# Interface substitutions in a minibinder against a DUF2313 protein

The target was a DUF2313 domain-containing protein from Alphaproteobacteria.

Target sequence: MTGFDPDRSGEDEIARLLDEIPLLFKARAFAESLNDPAFFSRLGERLDVREQALARAYLDGLGFPEGEPALLGSWEDAVGVAETLDQNPAAWEAEEMLRAALTARVLERLDEEALNAAYALVQSRIGEHARDAAEASAAMDDMYDEDVVNAAAGGLVQAAHGAVLVLLAEAEDEDPPHPFLARWRLFVRGRWPVAVSGASYNIL

Starting binder sequence: MRRRLTDEEVLAAQREVVRELRARGLPPGFFESYLMFFFFFARDFFGISSPEEVMRFARFLLRFQYGIFRRRR

This is the structural model for those sequences.
Amino acid sequence: MTGFDPDRSGEDEIARLLDEIPLLFKARAFAESLNDPAFFSRLGERLDVREQALARAYLDGLGFPEGEPALLGSWEDAVGVAETLDQNPAAWEAEEMLRAALTARVLERLDEEALNAAYALVQSRIGEHARDAAEASAAMDDMYDEDVVNAAAGGLVQAAHGAVLVLLAEAEDEDPPHPFLARWRLFVRGRWPVAVSGASYNIL
Amino acid sequence: MRRRLTDEEVLAAQREVVRELRARGLPPGFFESYLMFFFFFARDFFGISSPEEVMRFARFLLRFQYGIFRRRR
Repeated sequence: MTGFDPDRSGEDEIARLLDEIPLLFKARAFAESLNDPAFFSRLGERLDVREQALARAYLDGLGFPEGEPALLGSWEDAVGVAETLDQNPAAWEAEEMLRAALTARVLERLDEEALNAAYALVQSRIGEHARDAAEASAAMDDMYDEDVVNAAAGGLVQAAHGAVLVLLAEAEDEDPPHPFLARWRLFVRGRWPVAVSGASYNIL
Repeated sequence: MRRRLTDEEVLAAQREVVRELRARGLPPGFFESYLMFFFFFARDFFGISSPEEVMRFARFLLRFQYGIFRRRR
């Protein structure tokens, strides 16, 4: 007499959350678009005017107005950035302050369960695609180091989480764009904004 | 088939990273909740099968992007 379990509460729970919290429709619409970009498709190309503006918005919004975008030429150059002595842990602190501020805004409108649902939607949609796209691009540049591939894919997923946080905070219409949205848009354009190192925002 | 980390193992790894950030004087706040989901993502999509691999991924990513978690100095 195995148990009878007629209820499919998982699907009902998702539908109930969306019905109760209309703001989550923005997260779902964003998640549905995550397969559209050709991630990592333009690595090493010169930065165009739009990409330079996105890099500027990111640097200014993090509080590095004297910083400059710097073009990387290869996956090997990205590894070199990770190994430099001039890495900038202040960029971590700035991003964490921005994340805290956005999260506080979001939690004024929805609870932590709803925010976690949005993160889960995003990561479930993009996760395998991010890894596959990073691996394919790296292989074309003879980069097979799994840690490096995972760092690129992890950075992409992190940027997607940051973008959905901006959307849920209703900050997507800021001009210049919020730094998390600027970084996300660089990924959408096929770039990899790797790191702020010293005074440089290193973009592959 | 490599074993799958349990939820508890993922959360233990997340707590360790938070502890290390705090030891460096970095703000812990909302990052703590975000790390939880990011570590579950890494388990599910990067084939990570041990707490040490989760820790290596997290440290390498944060070192790669921000120059933190450098145990050498």

All structures and binding effects described here, however plausible, were computed rather than measured.

## Binder helix 2 and the end of helix 3

With F31I and G67L, the binder was predicted to bind the target far less avidly. Binder F31, in helix 2, had rested against target W92 and E96, while loop residue G67 grazed target Q87. The mutant could not be placed reliably on the target, and neither substitution could be blamed alone. The starting design remained the parent sequence, on which each mutant was built until a better one replaced it.

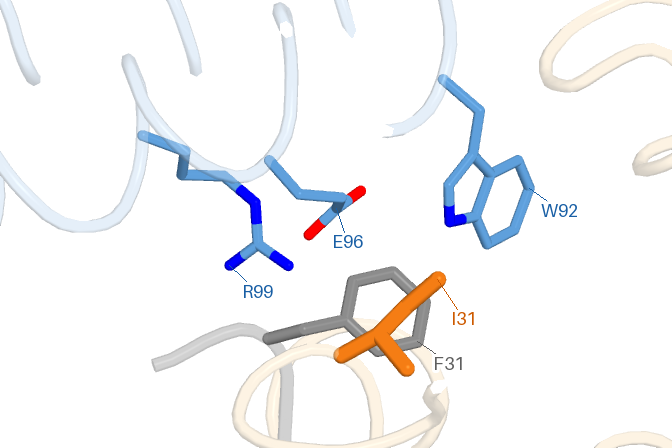
The F31I site near target W92, E96 and R99, with the old side chain in gray, the new one in orange and target residues in blue. Only one of the repeated predictions is pictured each time, with dashes for its possible hydrogen bonds; the text follows the consensus of the predictions, so the two can differ.

Binding was modelled for F64P with I68V, which hurt it severely and left no dependable complex. Binder F64, in helix 3, had occupied a nonpolar patch formed by target A78, V79, A82, A151, W192 and V194, and I68 had touched target W92. Proline probably vacated that patch and distorted the helix, although its effect was not isolated.

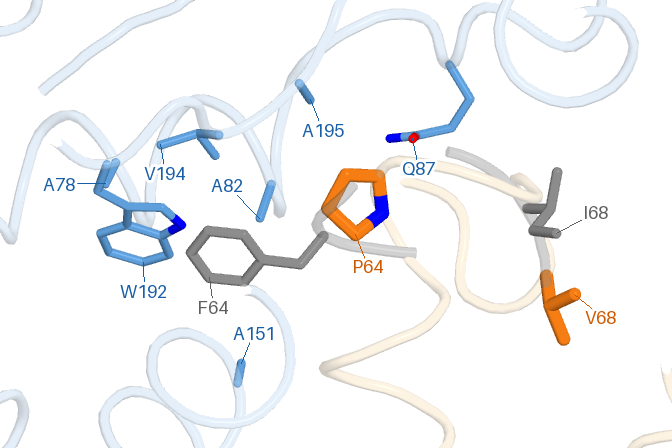
F64P and I68V near target A78, A82, W192 and V194.

For the F37L/F38Q mutant, the predicted strength of binding grew, and it became the parent sequence. In helix 2, L37 kept the contact with target Y119 but gave up N116. F38 had lain against target G154, V157 and Q158, whereas Q38 formed a hydrogen bond to Q158. A polar side chain may have suited that amide neighbor better, though either substitution could have supplied the gain.

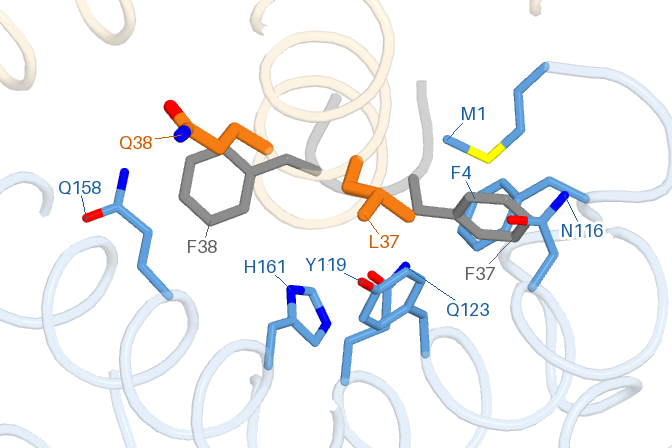
F37L and F38Q near target N116, Y119 and Q158.

## Binder helix 3 and the loops

Predicted engagement of the target by the F46E/Y66N mutant waned sharply, and no clear binding mode emerged. Binder loop residue F46 had covered target R131, N150, A153 and G154. Y66, in helix 3, had leaned on target A91 and W92 and hydrogen-bonded to E95. Exchanging both rings for smaller polar groups presumably removed too much buried surface.

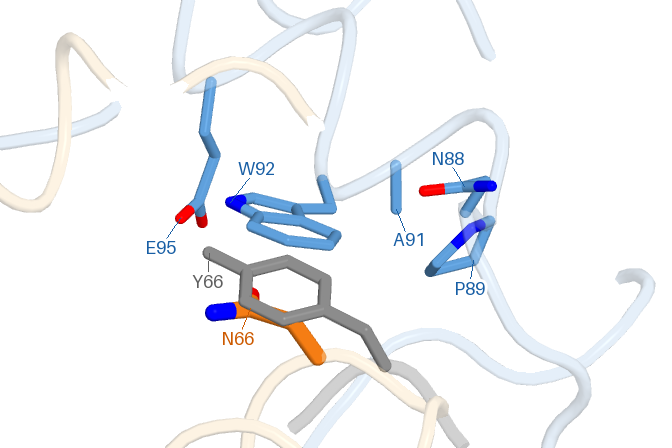
Y66N near target N88, A91, W92 and E95.

With Y66L and G67L, the binder was expected to bind much more weakly, and its position on the target was uncertain. Leucine could not reproduce the tyrosine's hydrogen bond to target E95. A side chain at binder position 67 may also have crowded target L85, D86 and Q87 or strained a turn that needed glycine.

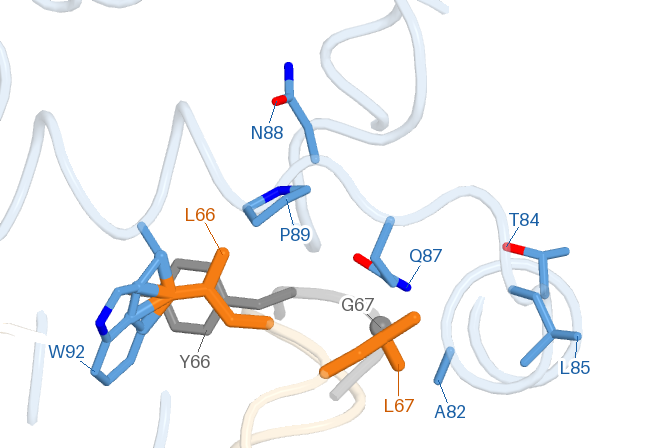
Y66L and G67L near target L85, Q87, N88 and W92.

Binding was computed for R4A with F64Y, which greatly impaired it and gave no trustworthy arrangement. Alanine removed the charge with which binder loop residue R4 had paired with target D7. Tyrosine added a hydroxyl to a ring that had sat in nonpolar surroundings, where burial of a polar group is usually costly. Either could have contributed.

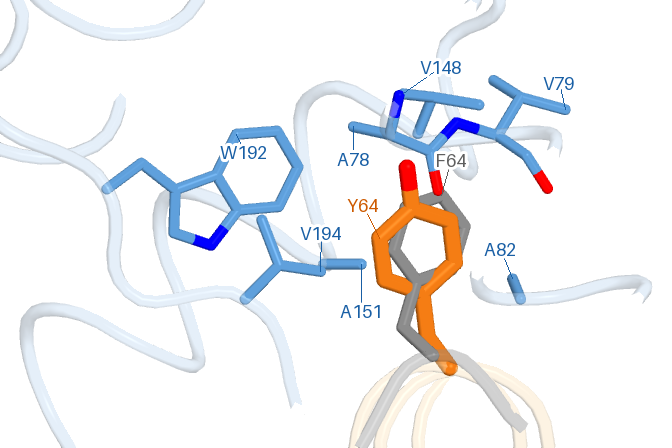
F64Y near target A78, V79, V148 and W192.

For the L21V/F60A mutant, the predicted strength of binding persisted at about the same level, and the parent sequence was kept. V21, in helix 1, no longer reached target W92, and A60, in helix 3, retained target D147 but lost V148. Neither large side chain appeared essential, although new contacts from binder R63 and R70 to target A82 may have compensated.

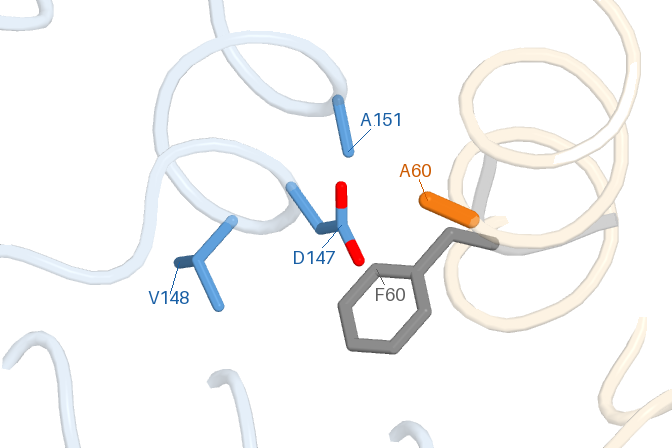
F60A near target D147, V148 and A151.

## The two ends of binder helix 2

Modelled engagement by the F41L/F46T mutant fell steeply. Binder F41, in helix 2, had spanned target Q123, G154, V157 and H161, but L41 reached only Q123. In the following loop, T46 kept only target N150, and binder Q38 also lost its hold on target Q158. The smaller side chains probably left this surface poorly filled.

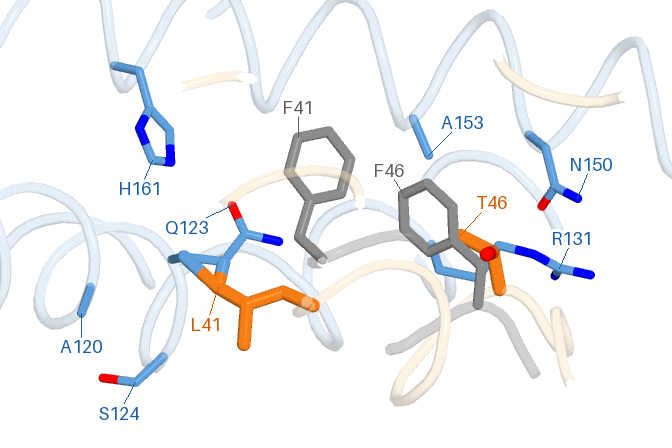
F41L and F46T near target Q123, R131, N150 and H161.

With F30A and F46L, the binder was predicted to bind more avidly, and both substitutions were carried forward. Early in helix 2, A30 touched target R99 in place of E96 and A100. L46 retained target R131 and N150, while binder F41 picked up target G127 and A153. Leucine may have preserved enough nonpolar bulk where glutamate and threonine had not. Other contacts were lost, including the hydrogen bond from binder Q38 to target Q158, so the gain had no simple explanation.

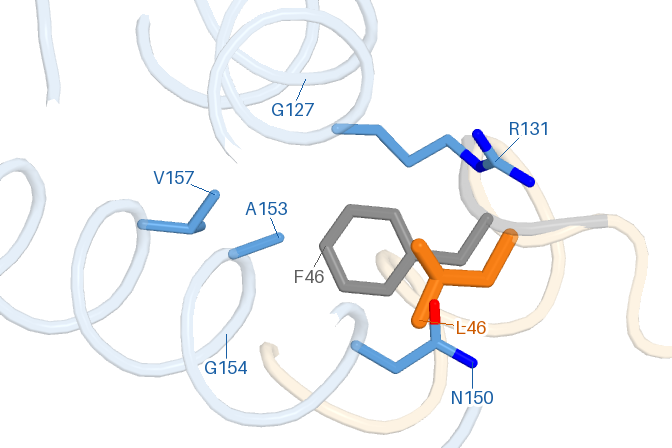
F46L near target R131, N150 and A153.

## The surfaces around target W92 and W192

Binding was modelled for Y66A alone, which hurt it badly. Alanine still touched target W92 but lost A91, the hydrogen bond to E95 and the backbone pairing with N88. This single substitution indicated that the tyrosine was an anchor, probably through both its ring and its hydroxyl.

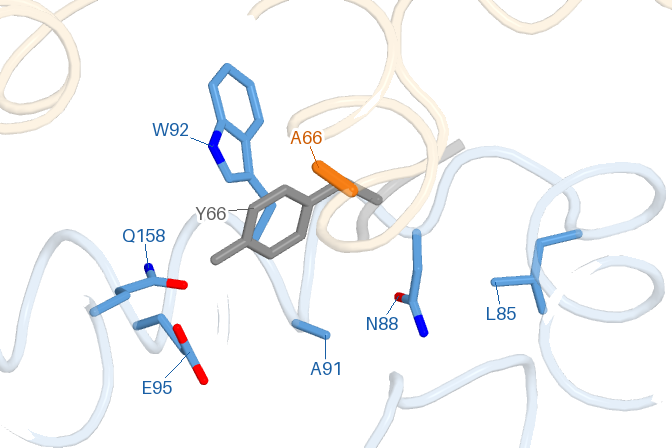
Y66A near target N88, A91, W92 and E95.

For the L21R/F64V mutant, the computed strength of binding shrank drastically, with no credible placement on the target. Arginine introduced a charge where binder L21 had met target W92. Valine, short and a poor helix former, was unlikely to fill the patch occupied by binder F64. The two effects could not be separated.

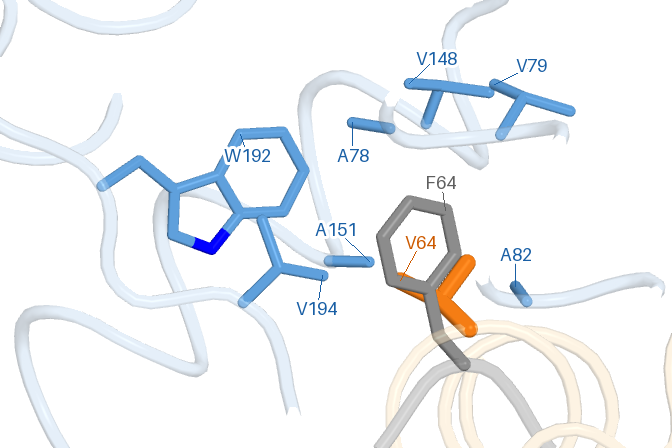
F64V near target A78, A82, V148 and W192.

Predicted engagement by the L26W/F60V mutant intensified, making it the new parent sequence. Binder loop residue L26 had touched only target P89, whereas W26 extended across Q87, N88, P89 and W92. V60 kept target D147 but released V148 and A151. The broad indole ring was the likelier source of the gain, although it was not tested alone.

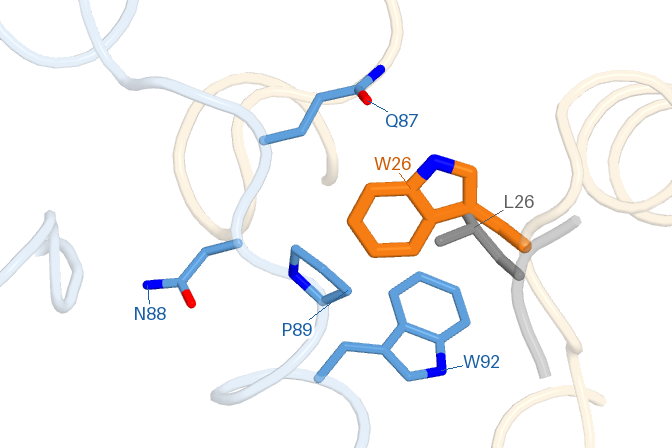
L26W near target Q87, N88, P89 and W92.

With W26T and Q65N, the binder was expected to bind less avidly. T26 retained target W92 but left the adjoining target loop uncovered. In helix 3, the shorter N65 hydrogen-bonded to the backbone of target V194 instead of to Q158. Both the smaller contact surface and the redirected bond may have mattered.

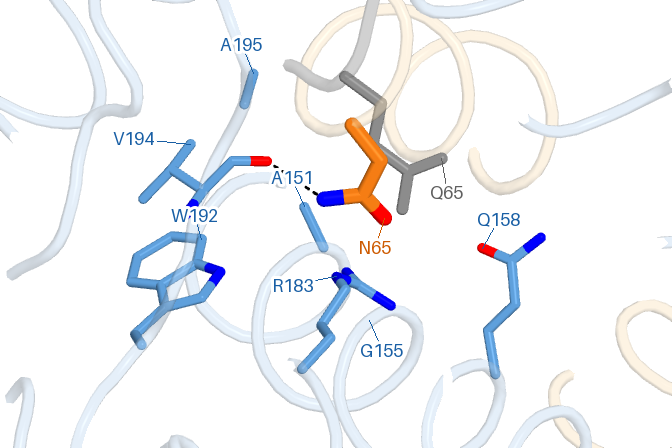
Q65N near target Q158, W192 and V194.

## The surfaces around target Q158 and H161

Binding was computed for L37Y, which neither helped nor hurt appreciably, and leucine was retained. L37 had contacted target Y119 and H161, while tyrosine kept Y119 and traded H161 for a hydrogen bond to N116. The new bond may merely have offset the lost contact and the cost of displacing water.

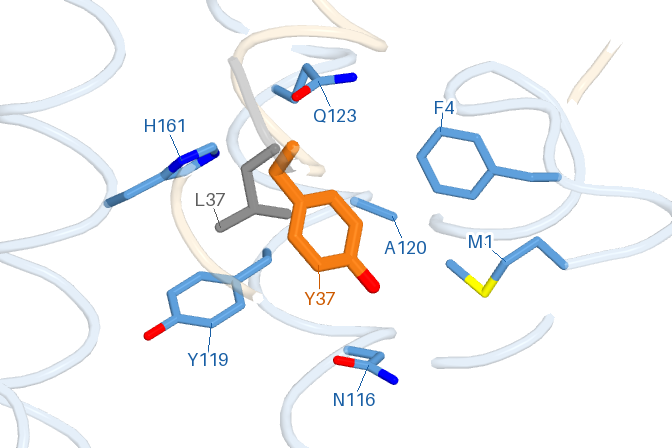
L37Y near target N116, Y119 and H161.

For the F64Y/Q65I mutant, the predicted strength of binding shrank. Y64 stayed against target A82, A151 and W192 but lost A78, V79 and V148, again suggesting that a hydroxyl fitted this patch poorly. I65 only skimmed the target and could not hydrogen-bond to its Q158, so the penalty may have been shared.

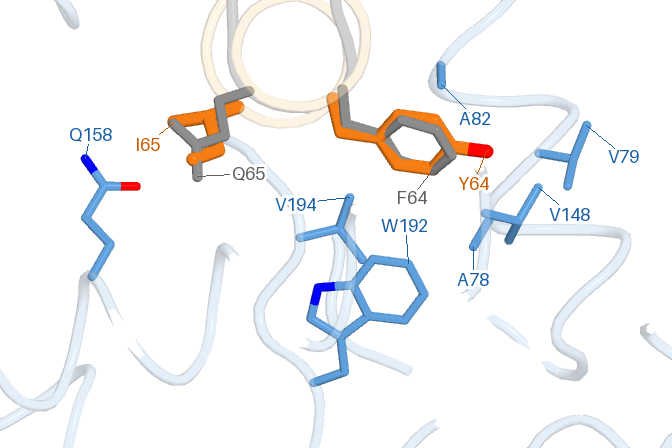
F64Y and Q65I near target A78, V79, Q158 and W192.

Modelled engagement by the Y34E mutant intensified greatly, and the substitution entered the parent sequence. Y34, in helix 2, had lain against target R99 and Q158. Glutamate kept Q158 and formed a hydrogen bond to target H161. Tyrosine had also bonded to H161 in the starting design, so that bond may not have been the whole explanation. A smaller, negatively charged side chain plausibly suited the neighborhood of target R99 and H161, although no salt bridge was seen.

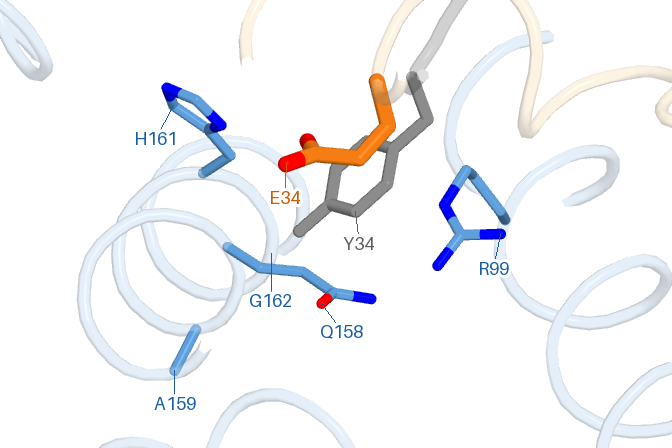
Y34E near target R99, Q158 and H161.

With E34L and F41I, the binder was predicted to bind far less avidly, and the mutant was set aside. L34 touched target R99 and Q158 without the hydrogen bond to H161. I41 gained target H161 but lost G127, A153 and G154. Hydrogen bonds from the backbone of binder G29 and A30 to target E96 also disappeared, suggesting that helix 2 sat less snugly.

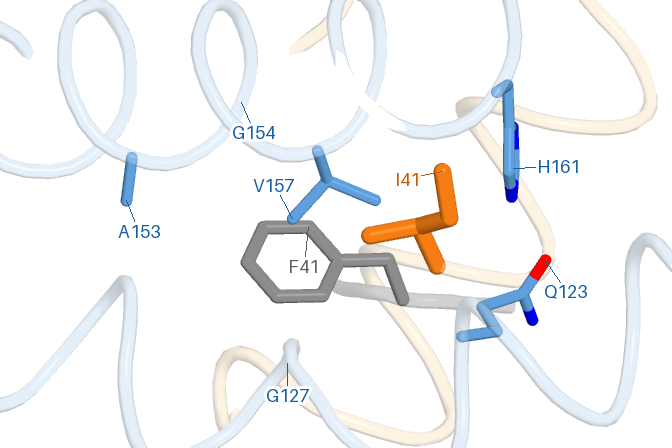
F41I near target Q123, G127, V157 and H161.

## The complete interface

The best design carried L26W, F30A, Y34E, F37L, F38Q, F46L and F60V. It was predicted to bind far better than the starting design, with a confidently modelled interface.

Best binder sequence: MRRRLTDEEVLAAQREVVRELRARGWPPGAFESELMLQFFFARDFLGISSPEEVMRFARVLLRFQYGIFRRRR

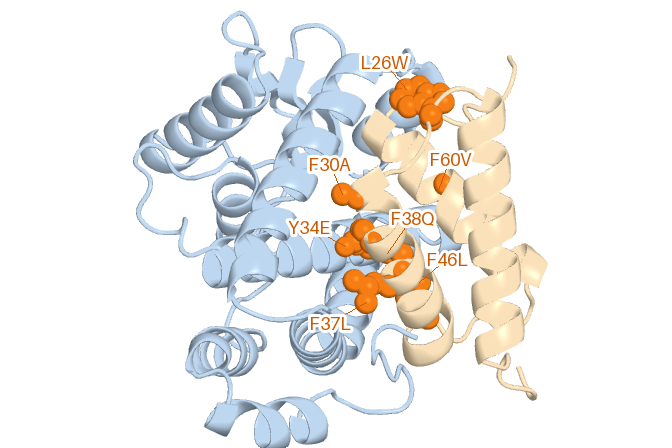
The whole final complex, with the target in pale blue, the binder in pale orange and side chains that differ from the start as orange spheres.

The predictions most clearly favored two binder residues, each supported by a single substitution: glutamate at 34, bonded to target H161, and tyrosine at 66, against target W92 and E95. Paired substitutions further pointed to phenylalanine at 64 for the nonpolar patch around target V79 and W192, phenylalanine at 41 between target Q123 and V157, and tryptophan at 26 over target Q87 to W92. With the same caution, they favored leucine at 46 and glutamines at 38 and 65, near target G154 and Q158. Small side chains sufficed at binder positions 30 and 60, and position 37 accepted leucine or tyrosine.

The predictions disfavored every mutant that replaced binder F41, F64 or Y66, even when F64 gained only a hydroxyl. They also went against mutants with a polar residue at 46, isoleucine in place of F31 or leucine in place of G67, though none of these was tested alone. Overall, they favored a few well-fitted aromatic anchors around a polar center that hydrogen-bonded to the target helix bearing Q158 and H161.